Our starting design is a 92-residue minibinder that lays its first and third helices against the target, a STAS/SEC14 domain-containing protein from Flammeovirga. Every structure and change in binding here is a computational prediction, not a measurement.

The target: MDYNISTNTYLVRLTLEGTPQIDSLVQALNECSSFVNQNHHNLLFIDGSQLACPFDITDKYSIITKLGELGFSRKTQIVVVTSSSHFERNTLETMGYNRGWSINTFKKLHEAKDWIDAYIDINNVENQMKVC

The starting binder: FNMSEEDVRDLLEFARLISFLAKEAGLPGISYDWVKTDEDALELLDIIEKAIKKLKKKGKIDDADFRLFMRNVEIFREIARKAIRNPRNGNN

The two are predicted to dock like this:
Amino acid sequence: MDYNISTNTYLVRLTLEGTPQIDSLVQALNECSSFVNQNHHNLLFIDGSQLACPFDITDKYSIITKLGELGFSRKTQIVVVTSSSHFERNTLETMGYNRGWSINTFKKLHEAKDWIDAYIDINNVENQMKVC
Amino acid sequence: FNMSEEDVRDLLEFARLISFLAKEAGLPGISYDWVKTDEDALELLDIIEKAIKKLKKKGKIDDADFRLFMRNVEIFREIARKAIRNPRNGNN
């Protein structure tokens, strides 16, 4: 699995491609955590749309239980694009919520982008005026 | 199956998660390759429920995950029971 980390004023984007490999995802998330914690929005966007298939549900469970060890604060807003079913996406979100994590999952890239734009607009009204 | 293909896949993925957790806790894994019918899905769900209760008793899962997994069991039971009561037109 290959990954790319990019940052801007609003978020840290982790783009995944190829065949899912849990060790690579753990490494990628460990690299992301300091960038996300330094970002004012604490927003991590995980773009899984280029993966050959979704990560296994057991790997997703393992990641959720490790987020604190990977260095993420509980303020982190995690947004994921994944081809997983509605049931699996809801299970992932709820496992996160039960552990104090904000995880929002979407099947399509544009849905995730719409959510991110709405989140930034709500939380950045004063900051948008500053950025101008 | 009268259950949709997606619902069957989701059930088997759920069984796989519970089987994984059971093995981590030193319990037997869950076999599900025998599941061929909506009635078999109900039998699988009884096995899954027993495993979830054992995982809770051993402290492998907390109260919040226990409630999530038990809710998932009931969702699939309703799906399977509905499929059994309302078979497709055209010869189920």

Along the binder's helix 1, Glu6, Asp10 and Phe14 meet the target around Ser85 and Phe87, Glu13 and Arg16 lie near target Asp56, and Leu17, Phe20 and Leu21 cover the target helix bearing Ile57, Thr58 and Tyr61. The binder's helix 3 runs from target Asn98 and Arg99, past Thr94, back to Phe87.

## Variant 1: Ala64Gly

Ala64Gly is predicted to be neutral. On helix 3, the alanine rests against target Asn98 and hydrogen-bonds to it through the backbone. Glycine gives up the packing but keeps the bond, which needs no side chain, and binder Asp65 gains a hydrogen bond to Asn98. We keep alanine.

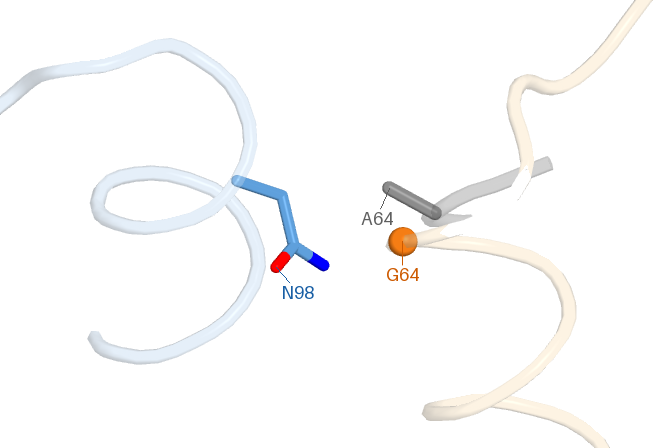
Ala64Gly beside target Asn98, with the old side chain gray, the new one orange and the target blue. These views use one predicted model apiece and draw its polar contacts as dashes; the text counts only contacts that most of the models share.

## Variant 2: Glu6Arg

Glu6Arg, on helix 1, leaves predicted binding about the same. Arginine lies against target Ser85 as glutamate does, while bringing its positive charge near target Lys107. Any repulsion seems to cost little, but with no gain, Glu6 stays.

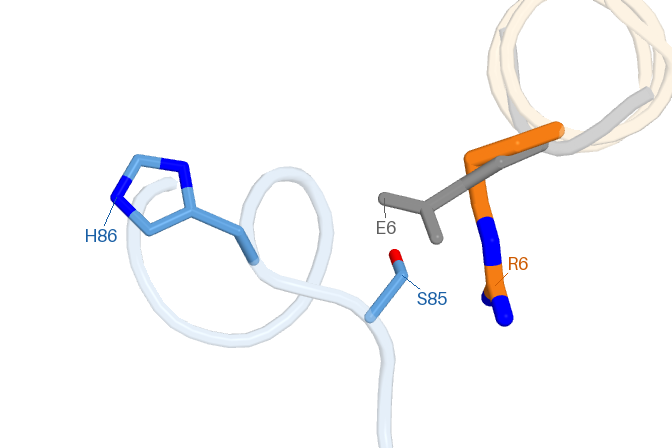
Glu6Arg with target Ser85 and His86.

## Variant 3: Asp65Glu

Asp65Glu is predicted to weaken binding. The aspartate, on helix 3, forms a salt bridge with target Arg99, whereas the glutamate variant cannot be placed with confidence. Since the charge is unchanged, side-chain length may matter here.

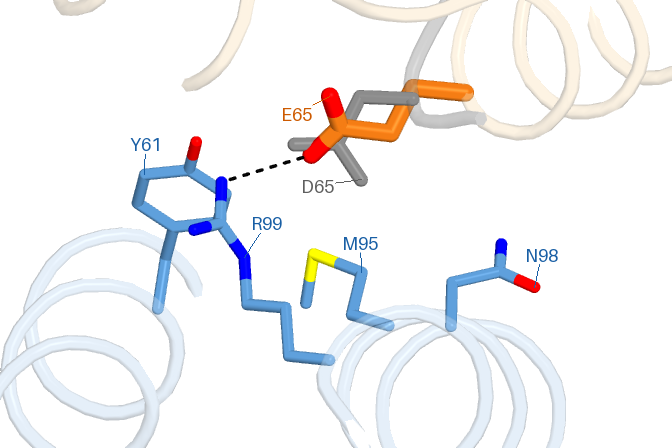
Asp65Glu among target Tyr61, Met95, Asn98 and Arg99.

## Variant 4: Asp10Glu

The same substitution on helix 1, Asp10Glu, is predicted to be deleterious. Aspartate hydrogen-bonds to target Ser85 and leans on Phe87. An extra methylene could push the carboxylate out of position, though we have no reliable structure of the variant to check.

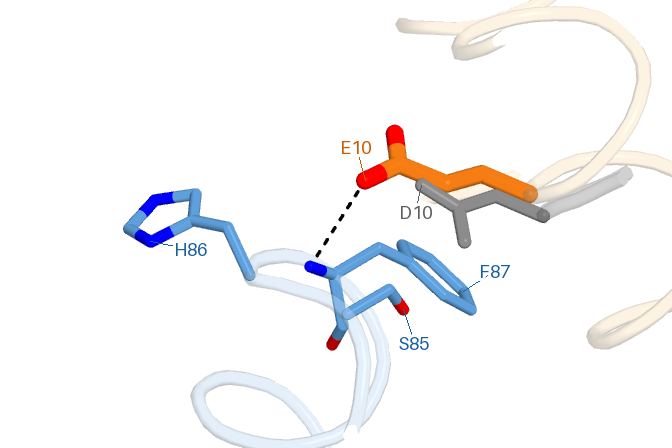
Asp10Glu next to target Ser85, His86 and Phe87.

## Variant 5: Asn72Leu

With Asn72Leu, the design is less likely to bind, by the model. This helix 3 asparagine touches target Phe87. Leucine might seem a natural neighbor for an aromatic ring, yet the binder's placement becomes uncertain. Perhaps the site needs the polar amide.

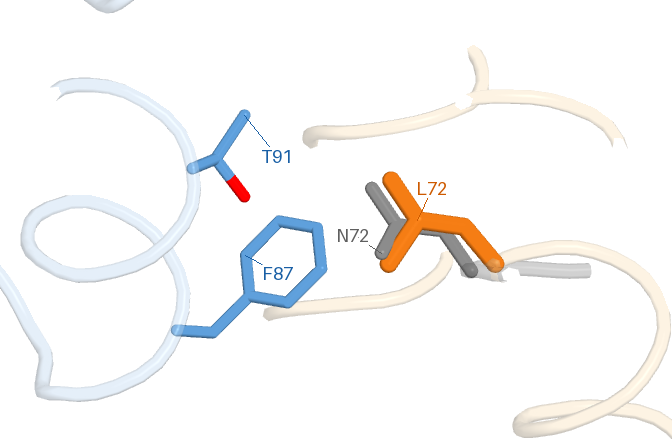
Asn72Leu with target Phe87 and Thr91.

## Variant 6: Phe20Ile

Phe20Ile is predicted to destabilize the complex. The phenylalanine reaches from helix 1 to cover target Thr58, and with isoleucine the model settles on no clear arrangement. A shorter, branched side chain may be a poor substitute for the broad ring.

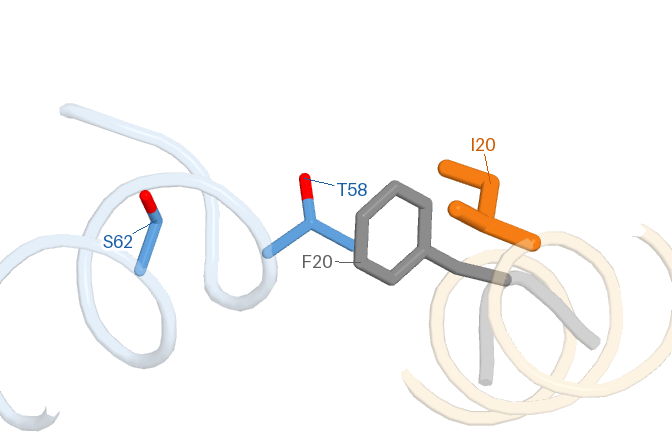
Phe20Ile near target Thr58 and Ser62.

## Variant 7: Leu68Tyr

On helix 3, Leu68Tyr is predicted to be damaging. Leucine sits against target Thr94. The larger, more rigid tyrosine may not fit there, but its contacts are too uncertain to read. The starting design remains the best design so far.

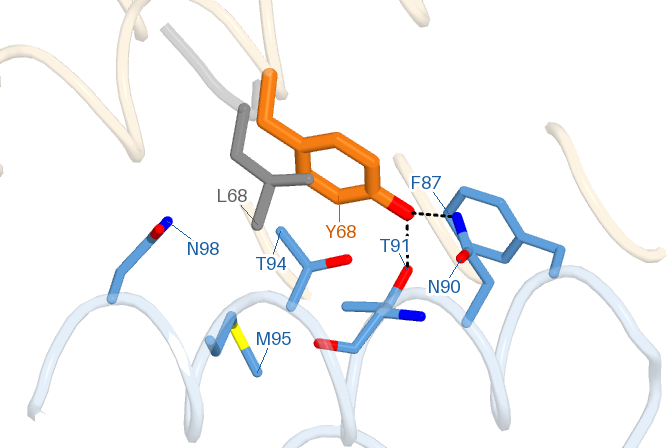
Leu68Tyr among target Phe87, Asn90, Thr91, Thr94, Met95 and Asn98.

## Variant 8: Glu13Ser

Glu13Ser is predicted to strengthen binding. Consider the charges: this helix 1 glutamate lies close to target Asp56 and Glu88, which are also negative. Small, uncharged serine hydrogen-bonds to Glu88 instead, so the gain plausibly comes from trading repulsion for attraction. We carry this edit forward.

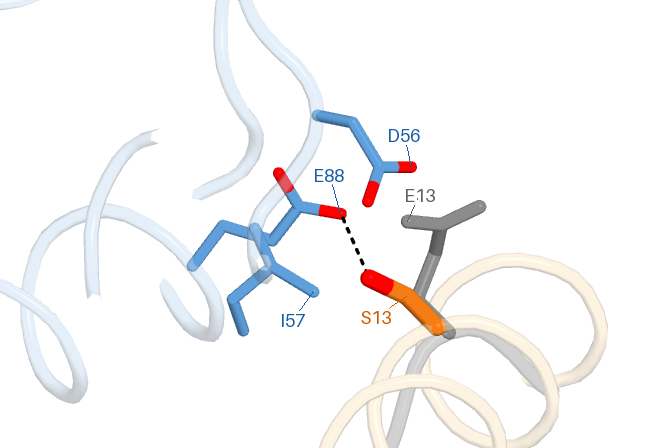
Glu13Ser with target Asp56, Ile57 and Glu88.

## Variant 9: Glu6Ser

Added to that design, Glu6Ser is predicted to be tolerated, with no real change. The contact with target Ser85 disappears, and serine finds no lasting partner. Together with the arginine result, this suggests that position 6 contributes little. We retain glutamate.

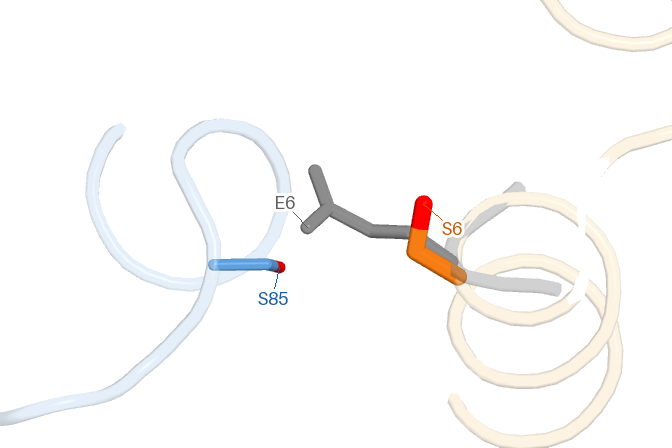
Glu6Ser beside target Ser85.

## Variant 10: Asp65Leu

Asp65Leu is predicted to weaken binding greatly. In the best design so far, the aspartate hydrogen-bonds to target Asn98 as well as pairing with Arg99. Leucine's side chain can do neither, and no convincing complex emerges. Recalling the glutamate variant, we can infer that charge and reach both count.

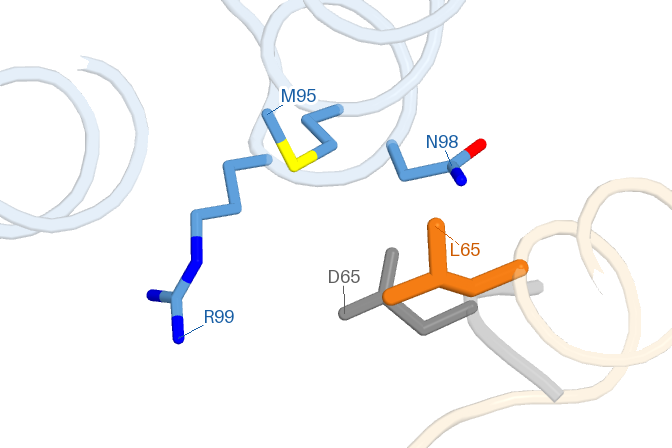
Asp65Leu near target Met95, Asn98 and Arg99.

## Variant 11: Phe20Lys

By the model, Phe20Lys makes the design less likely to bind. Lysine still touches target Thr58, and binder Asp65 gains a hydrogen bond to target Tyr61, but binder Phe14 loses contact with target Phe87. As with isoleucine, the missing aromatic surface may be the cause. Phe20 stays.

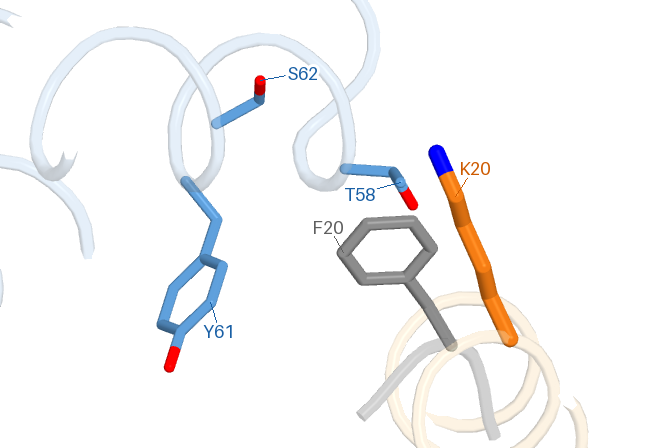
Phe20Lys with target Thr58, Tyr61 and Ser62.

## Variant 12: Asp62Leu

Asp62Leu, in the binder loop before helix 3, is predicted to stabilize the complex substantially. Aspartate makes no consistent contact with the target, whereas leucine nestles against target Asn98 and Arg99. Binder Phe69 also comes to rest on target Met95. Even polar residues offer carbon surface, especially along arginine's long stem, and leucine probably takes advantage of it. This becomes the best design so far.

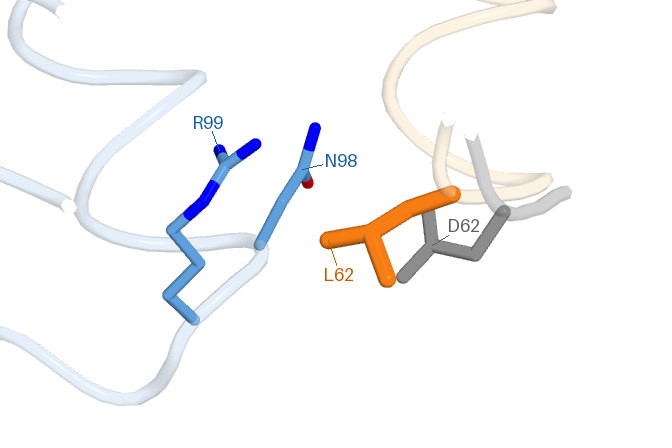
Asp62Leu next to target Asn98 and Arg99.

## Variant 13: Arg16Lys

The prediction for Arg16Lys is neutral. From helix 1, lysine preserves the salt bridge to target Asp56 and also packs against that residue. Either positive side chain appears to serve, and we continue with arginine.

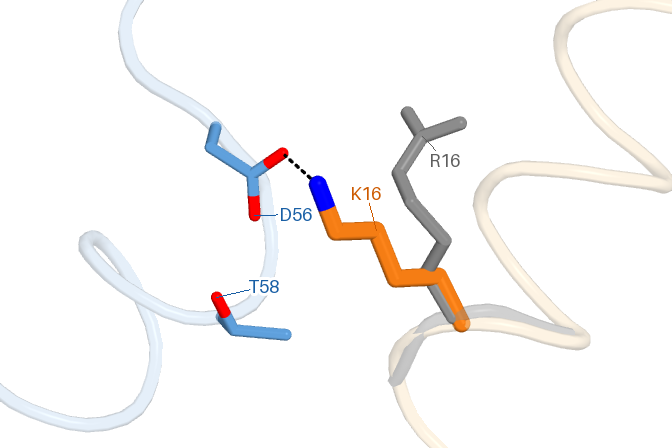
Arg16Lys with target Asp56 and Thr58.

## Variant 14: Leu62Ile

Leu62Ile is about as likely to bind as the best design so far, by the model. Isoleucine also covers target Asn98 and Arg99, although binder Phe20 loses a contact it now has with target Tyr61. Nonpolar bulk seems to matter more than exact branching. Leucine stays.

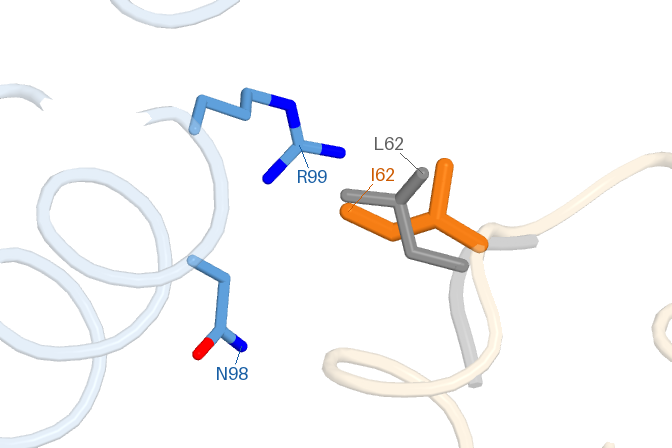
Leu62Ile beside target Asn98 and Arg99.

## Variant 15: Phe76Leu

Phe76Leu is predicted to be advantageous. Leucine maintains the contact with target Phe87, and new contacts appear along helix 3. Binder Ile75 reaches Phe87, while target Thr91 gains packing from binder Leu68 and a hydrogen bond from binder Asn72. The smaller side chain may let the helix settle closer. We carry it forward.

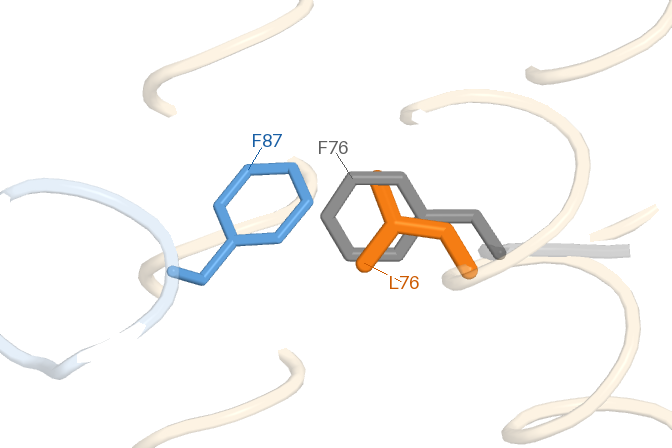
Phe76Leu with target Phe87.

## Variant 16: Phe14Ile

Phe14Ile has little effect on predicted binding. On helix 1, isoleucine loses the ring's contact with target Phe87 and forms no steady replacement, and binder Leu17 slips off target Thr58. The contacts do not explain why these losses cost so little. We keep phenylalanine.

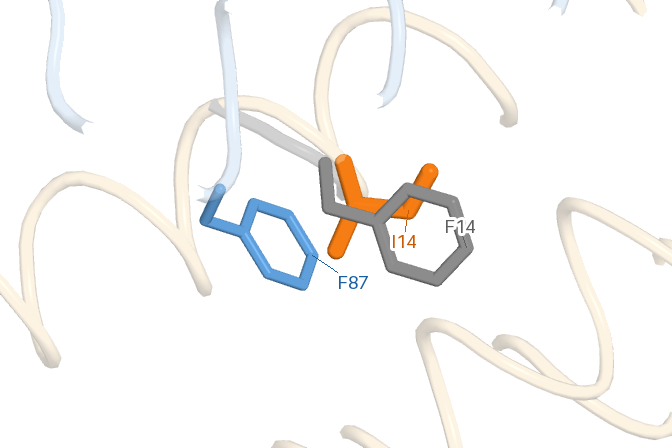
Phe14Ile with target Phe87.

## What this target wants

The best design overall is Glu13Ser + Asp62Leu + Phe76Leu, which is far more likely to bind than the starting design, by the model, and has a confidently predicted interface.

Its sequence: FNMSEEDVRDLLSFARLISFLAKEAGLPGISYDWVKTDEDALELLDIIEKAIKKLKKKGKILDADFRLFMRNVEILREIARKAIRNPRNGNN

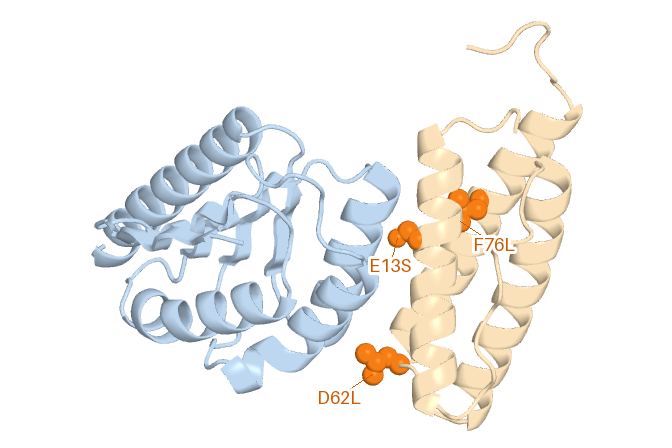
The whole final complex, with the target pale blue, the binder pale orange and side chains that differ from the start as orange spheres.

Around target Asn98 and Arg99, the predictions favor aspartate at binder position 65, beside leucine or isoleucine at 62. These positions show the largest computed effects. Near the target's acidic Asp56 and Glu88, they favor a small, neutral hydrogen-bond donor such as serine at binder position 13, and accept arginine or lysine at 16.

Around target Ser85, Phe87, Thr91 and Thr94, the preferred binder residues are modest in size: Asp10, Asn72, and leucines at 68 and 76. Over target Thr58 and Tyr61, the model prefers the binder's aromatic Phe20, flanked by Leu17 and Leu21, which remain untested. Binder positions 6, 14 and 64 tolerate the edits tried.

The predictions argue against glutamate at binder position 13, lengthening the aspartate at 10 or 65, removing the ring at 20, tyrosine at 68 and leucine at 72. Above all, they argue against replacing the binder's Asp65 with a nonpolar side chain such as leucine.